The starting design is an 86-residue minibinder in which a short N-terminal strand and a long loop lead into a helical body. It has no reliable predicted placement on its target, a peptidase S24/S26A/S26B/S26C domain-containing protein. Every structure here is computed, and each effect comes from a model's assessment of the interface rather than from measurement.

Target sequence: MDSRILKVKIKGDSMWPTFNDGDVITCEHYDGQSVSVGDLVVFAHPFKSDVTCVKRVKSLTEKGYFVEGDNPDPLASEDSHNFGPVSKDAISAFKKE

Starting binder: GLITVNNPSSGDPNDSEEEILMMFKYSAKNAATNPKARRRLILMLRKLKDRFSPEKREKIAKIADKIEKDGGMTAEEMIKLIEELQ

The two are predicted to dock like this:
Amino acid sequence: MDSRILKVKIKGDSMWPTFNDGDVITCEHYDGQSVSVGDLVVFAHPFKSDVTCVKRVKSLTEKGYFVEGDNPDPLASEDSHNFGPVSKDAISAFKKE
Amino acid sequence: GLITVNNPSSGDPNDSEEEILMMFKYSAKNAATNPKARRRLILMLRKLKDRFSPEKREKIAKIADKIEKDGGMTAEEMIKLIEELQ
């Protein structure tokens, strides 16, 4: 068993239609690996201390990864339009796509 | 192990006024230079104003209108307006 593999259960609709509420996806523990546009990141919400999110990397910036949910509804999730780029320090897991 | 991620929508029922105001301020930082972020901020202000007292609700509605009408409003100006709600 690879101890760096994590199972991640999705709550909510922010990644619809790619993932549904209750779906379980496989991610890798983040330890500074290269993350590219199109990859998924699991990260701590910048100002909601008990909230962990999963979103798709849409662009790379000097301040971090600009992320968005896959759901086309602009209010279906909080993402980088709301809280800006996600710092590498906030990332706990990722999935190469 | 299994990790559960909670991907809240904008305006999750458990959000406090303080958390909603923080979201407005963070969104404003992006809204001056990102048209999608600007539109999202306007939508959030109009949707979430009803979570506040009637006085703050009126102020939030006016902030949304001002941001929509003044396409050149800076992030600093938007944040200042939002901070007046605190």

Mutations are always in the binder, and each variant is built on and compared with the current lead, the best design so far.

## Variant 1: R40F

R40F is predicted to destabilize the complex. It replaces a flexible, positively charged side chain in the second helix with an aromatic ring. Neither version settles convincingly on the target, so no contact explains the difference. The starting design remains the current lead.

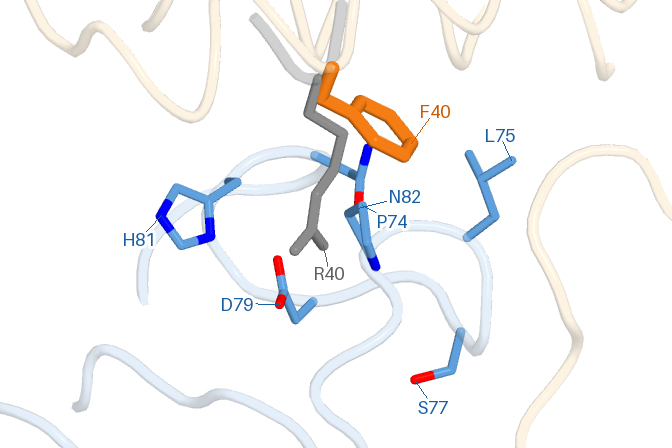
R40F near target P74, D79, H81 and N82, with the old side chain gray, the new one orange and target residues blue. Throughout, dashed lines are the polar contacts of just the one model drawn; the description keeps to bonds found in a majority of the models.

## Variant 2: S27Y/N34W

With S27Y/N34W, predicted stability is essentially unchanged. Two small polar residues, in the first helix and the following loop, become large aromatics. The added surface does not give the binder a defined placement, and neither mutation is kept.

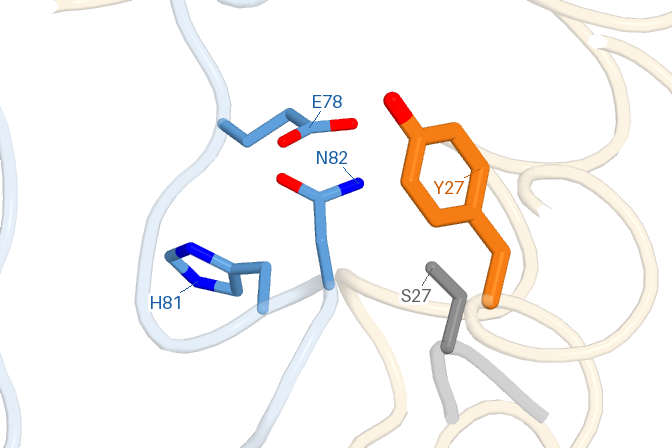
S27Y beside target E78, H81 and N82.

## Variant 3: I3M/S27D

The pair I3M/S27D is predicted to destabilize the complex. The strand trades a branched side chain for a flexible one, and the first helix gains a negative charge. With the placement still uncertain, the loss cannot be traced to a contact or to either mutation. Both are dropped.

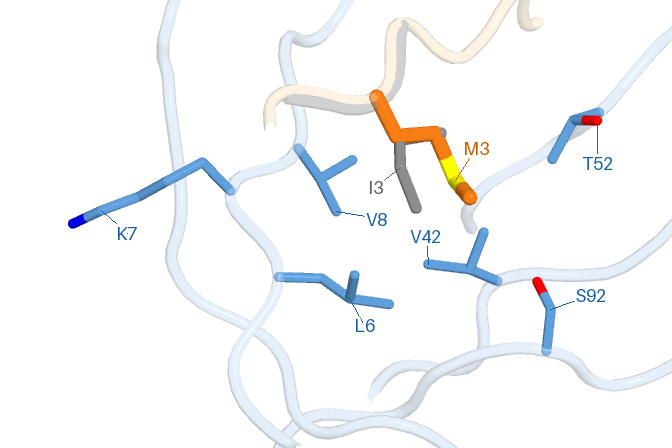
I3M among target L6, K7, V8 and V42.

## Variant 4: S10A/N30I

S10A/N30I is predicted to stabilize the complex, and the binder now takes a defined position. In the long loop, A10 rests against target L75 and forms a backbone hydrogen bond with it. On the first helix, I30 lies against target H81 and G84.

Both mutations replace polar groups with hydrocarbon, which is plausibly easier to bury against these surfaces, although their contributions cannot be separated. This variant becomes the current lead.

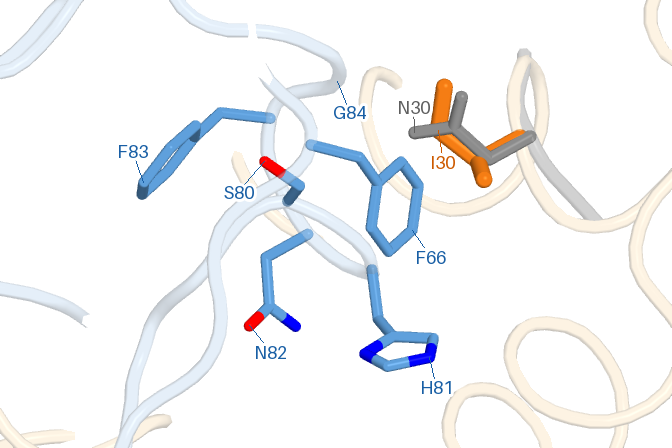
N30I with target F66 and the stretch from S80 to G84.

## Variant 5: M23Y/A37H

A large destabilization is predicted for M23Y/A37H. In the current lead, M23 on the first helix fits against target F47, E78 and N82, while A37 on the second meets target H81. After the mutations, the binder loses its defined position. Rigid rings may not fit where a pliable methionine and a small alanine do, but either change could be responsible. Neither is kept.

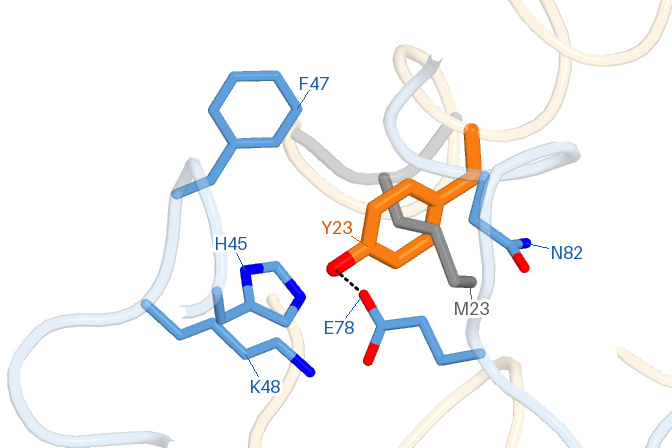
M23Y near target F47, E78 and N82.

## Variant 6: I30N/N34S

I30N/N34S is predicted to destabilize the complex greatly. It removes the isoleucine that covers target H81 and G84, and shortens a loop residue that only grazes target F66 and H81. No reliable placement remains. Since binder A10 is still present, the result suggests that I30 matters, though N34S may contribute. The current lead stands.

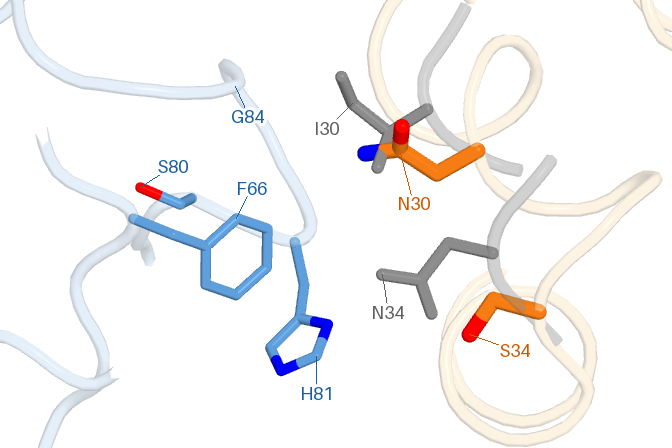
I30N and N34S with target F66, S80, H81 and G84.

## Variant 7: S27T

On its own, S27T is predicted to stabilize the complex greatly. Serine at this first-helix position makes only a backbone hydrogen bond with target N82. Threonine keeps it, adds another hydrogen bond and packs against the same residue. Its extra methyl group probably fills space while helping to orient the hydroxyl.

Elsewhere, binder N6 gains a hydrogen bond to target K11 and binder P8 closes on target E78, while binder Y26 leaves target F83. S27T joins the current lead.

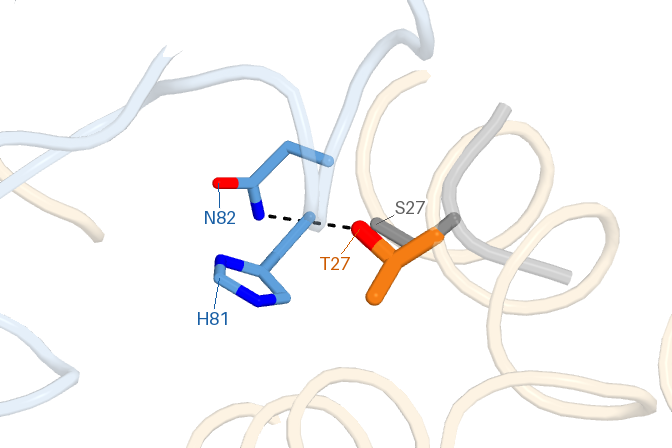
S27T beside target H81 and N82.

## Variant 8: P8Y/M44F

P8Y/M44F is predicted to destabilize the complex. The loop proline sits against target V51 and E78, with a backbone hydrogen bond to the latter; tyrosine exchanges these for contact with target G12. On the second helix, F44 packs against target L75, E78 and N82, a surface the methionine hardly reaches.

Binder I30 also shifts from target H81 and G84 to F83. The new packing apparently fails to repay the disturbed contacts, and both mutations are discarded.

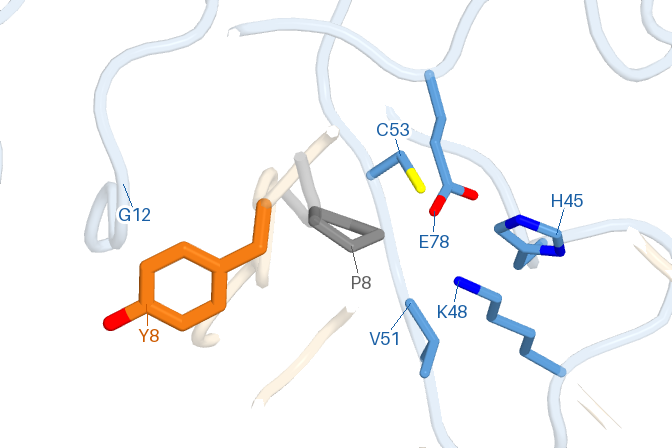
P8Y with target G12, V51 and E78.

## Variant 9: L2K/Y26V

Predicted stability holds roughly steady with L2K/Y26V. On the strand, lysine loses most of leucine's contact with target K7. On the first helix, valine still reaches target F47 as tyrosine does, although binder M23 loses touch with that ring. Binder position 26 therefore seems not to require an aromatic. The current lead is retained.

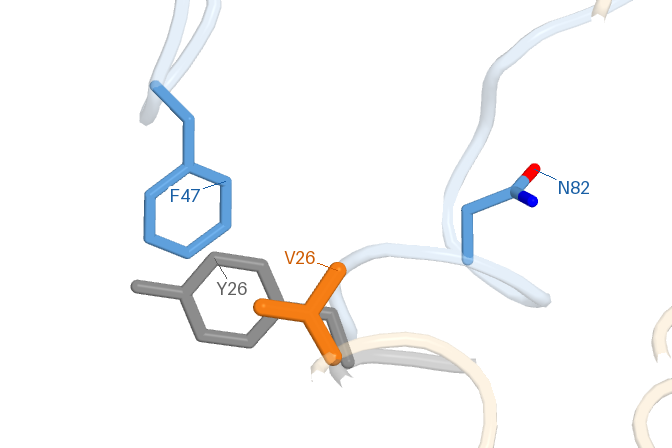
Y26V near target F47 and N82.

## Variant 10: V5A

V5A is predicted to leave the complex about as stable as before. Just past the binder's strand, valine nestles among target V8, I10, T52, C53 and V54. Alanine packs against only the last two, but preserves the backbone hydrogen bonds to target K9 and K11. Backbone pairing may matter more here than filling the whole hollow. Valine stays.

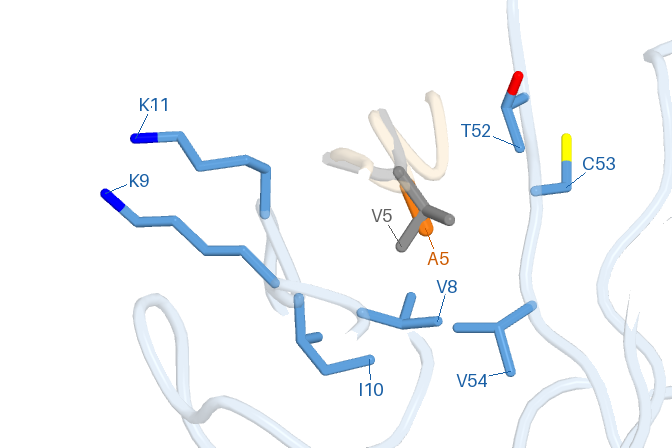
V5A among target V8 to K11 and T52 to V54.

## Variant 11: D15Y

The single mutation D15Y is predicted to destabilize the complex severely. This loop aspartate forms a salt bridge with target K48, while also lying near the like charge of target E78. Tyrosine removes both attraction and repulsion, and the binder no longer has a clear placement. The salt bridge likely outweighs the repulsion, though the ring's bulk could also hurt. Aspartate is kept.

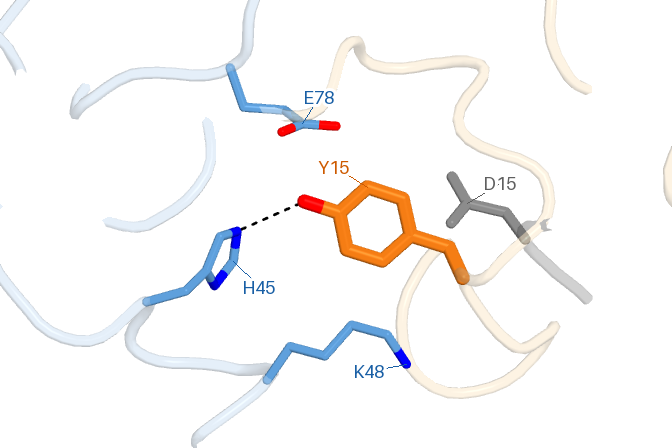
D15Y near target H45, K48 and E78.

## Variant 12: S9K/I30F

Together, S9K/I30F are predicted to destabilize the complex. Binder loop position 9 touches target A76 with either side chain. At binder position 30, phenylalanine keeps target G84 but trades H81 for N82 and F83. The hydrogen bond from binder N6 to target K11 also goes. Isoleucine's shape may suit this patch better, but the lysine cannot be ruled out. Neither mutation is carried forward.

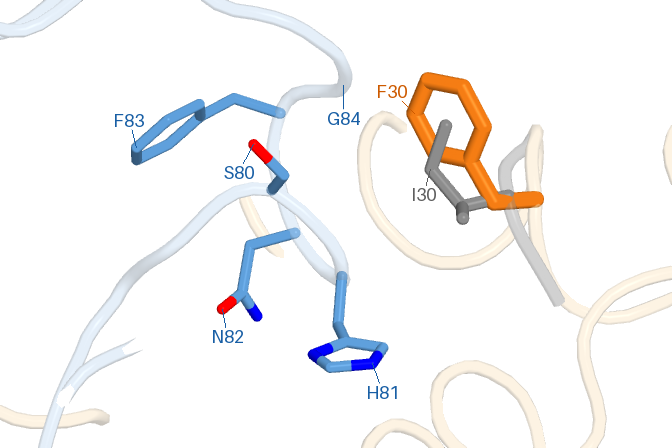
I30F beside target H81, N82, F83 and G84.

## Variant 13: G11L/R40K

G11L/R40K is predicted to stabilize the complex. The loop glycine has no consistent partner, whereas leucine makes a hydrophobic contact with target L75. Lysine preserves arginine's salt bridge with target D79 and its hydrogen bonds to target N82 and the backbone of P74 and S77. Its packing moves from target P74 and H81 to N82.

The N-terminal segment also adjusts, gaining contacts with target K9, V51 and T52 while losing hydrogen bonds to target K11. Covering L75 is a plausible source of the gain, but neither mutation is tested alone. Both enter the current lead.

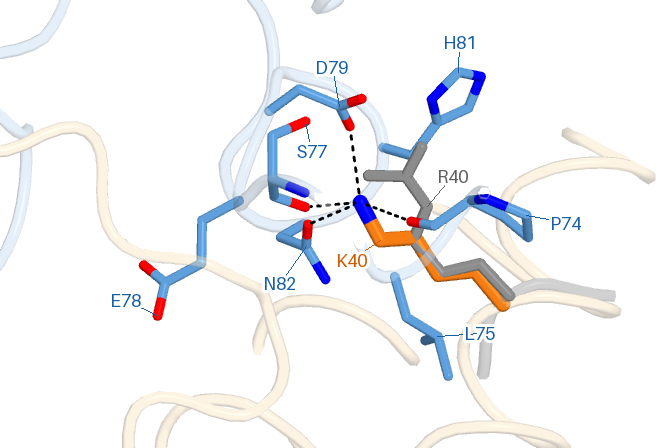
R40K among target P74, S77, D79, H81 and N82.

## Variant 14: N34D/K40R

Little change in stability is predicted for N34D/K40R. The loop aspartate gains a hydrogen bond to target H81, while binder I30 loses contact with that histidine. Arginine makes the same polar contacts as lysine, suggesting that either positive side chain serves and that G11L may explain the preceding gain. The current lead keeps N34 and K40.

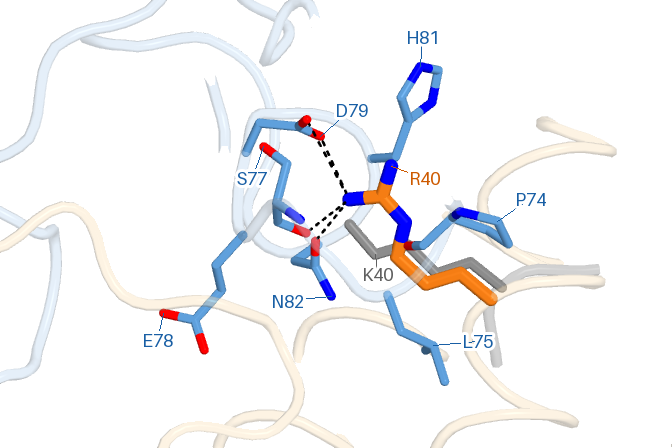
K40R with target P74, S77, D79, H81 and N82.

## Variant 15: A37K

A37K is predicted to destabilize the complex sharply. Alanine on the second helix sits directly against target H81, and with lysine the binder's position becomes uncertain. Histidine here, tried alongside M23Y, fares similarly, so the likely explanation is a lack of room for larger side chains. Alanine stays.

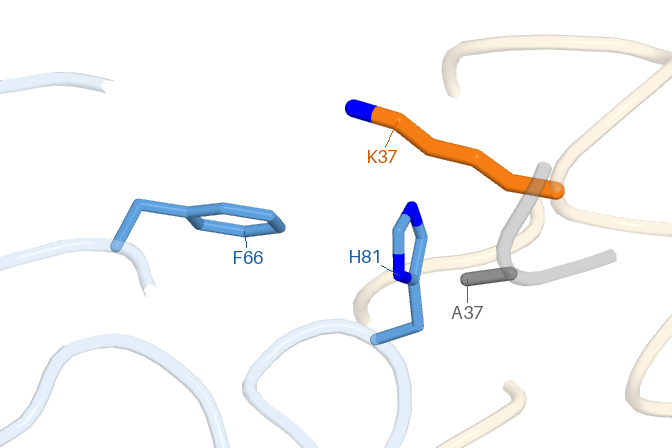
A37K beside target F66 and H81.

## Variant 16: I3W/N6W

For I3W/N6W, the prediction is a destabilized complex. Binder W3 retains the strand's contact with target L6 and its backbone bonds to K7 and K9, and also reaches target H29, V42 and S92. Binder W6, however, loses asparagine's packing against target V51 and a hydrogen bond to the T52 backbone. Neighboring binder N7 loses bonds to target K11 and T52. These loop losses may outweigh the added surface, and the variant is set aside.

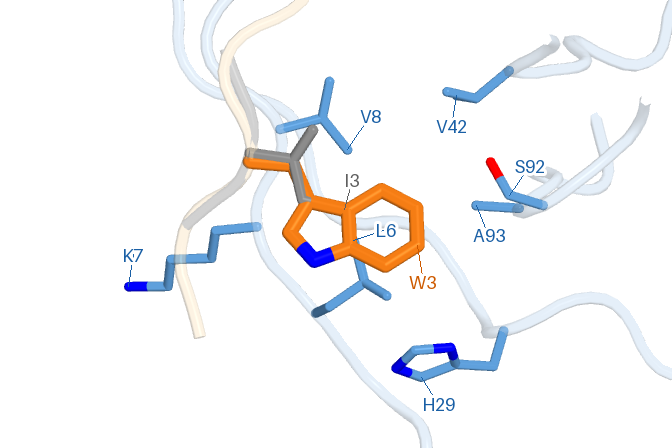
I3W among target L6, H29, V42 and S92.

## Variant 17: V5W/Y26I

V5W/Y26I is predicted to destabilize the complex strongly. Tryptophan gives up valine's backbone bond to target K9 and its seat among I10, T52, C53 and V54, only brushing the surface. Binder N6 loses contacts too. On the first helix, I26 still meets target F47 and adds F83. Given the earlier tolerance of Y26V, an oversized residue at binder position 5 is the likelier cause. The current lead is unchanged.

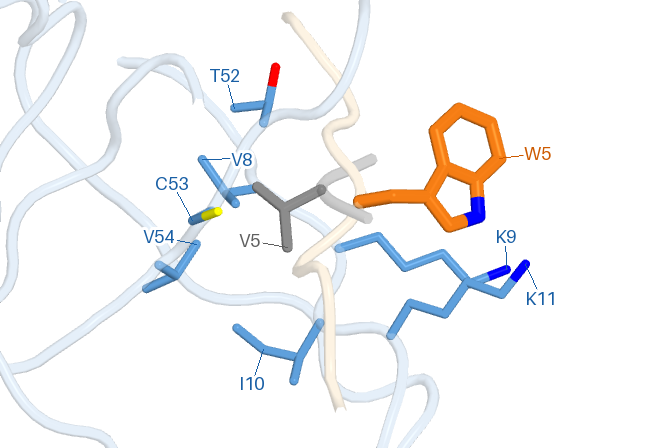
V5W near target K9, I10, K11 and T52 to V54.

## Variant 18: G1R

G1R has no appreciable effect on predicted stability. Arginine keeps glycine's backbone bond to target K7 and adds hydrogen bonds to the backbone of target S3 and I5. At a chain end, such bonds may barely repay the cost of displacing water and ordering a long side chain. The mutation is not kept.

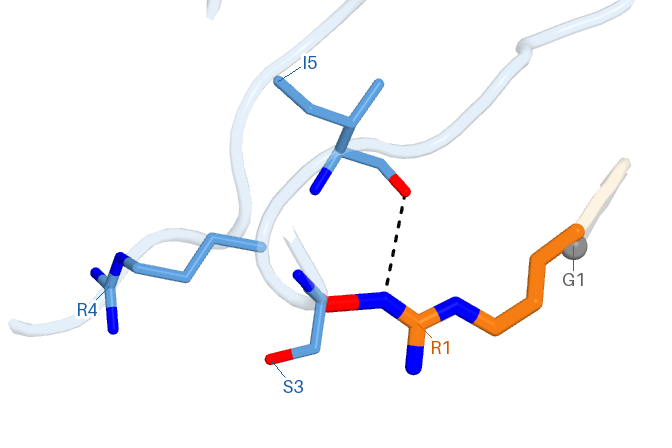
G1R beside target S3, R4 and I5.

## The resulting design

The best design is variant 13, which carries S10A/G11L/S27T/N30I/R40K. It has a confidently modelled interface and is predicted to form a far more stable complex than the starting design.

Final binder: GLITVNNPSALDPNDSEEEILMMFKYTAKIAATNPKARRKLILMLRKLKDRFSPEKREKIAKIADKIEKDGGMTAEEMIKLIEELQ

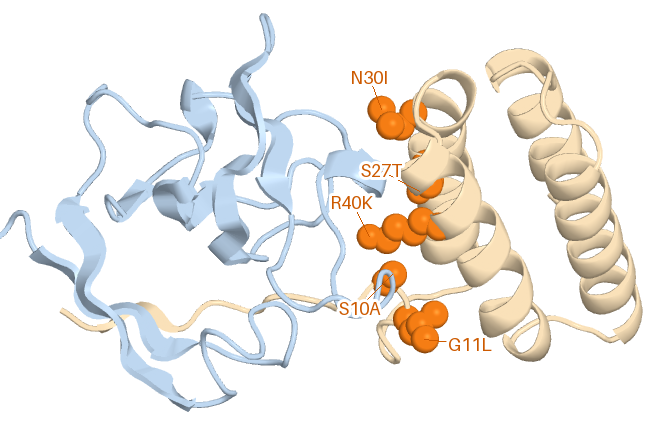
The final complex, with the target pale blue, the binder pale orange and side chains that differ from the start as orange spheres.

## What this target wants

The predictions favor a binder that engages two neighboring surfaces. On one, the binder's N-terminal segment pairs its backbone with target K7, K9 and T52, with a compact valine or alanine at binder position 5. The following loop places P8 against target V51 and E78, nonpolar residues at positions 10 and 11 against target L75, and a negative charge at position 15 beside target K48.

On the other, the binder's helices gather around target H81 and N82. Threonine at binder position 27 gives the clearest single predicted gain. The favored arrangement also has isoleucine at 30, alanine at 37, and lysine or arginine at 40 to pair with target D79. Methionine at 23 and a hydrophobic residue at 26 cover target F47, although these positions, like 30, are tested only in paired mutations.

The predictions argue against enlarging binder position 37 or replacing the charges at 15 and 40 with aromatics. Less directly, they disfavor large rings at 5, 6, 8, 23 and 30. Extra contacts alone are a poor guide: here, modest side chains that preserve the surrounding hydrogen bonds tend to fare better than bulky ones that reach farther.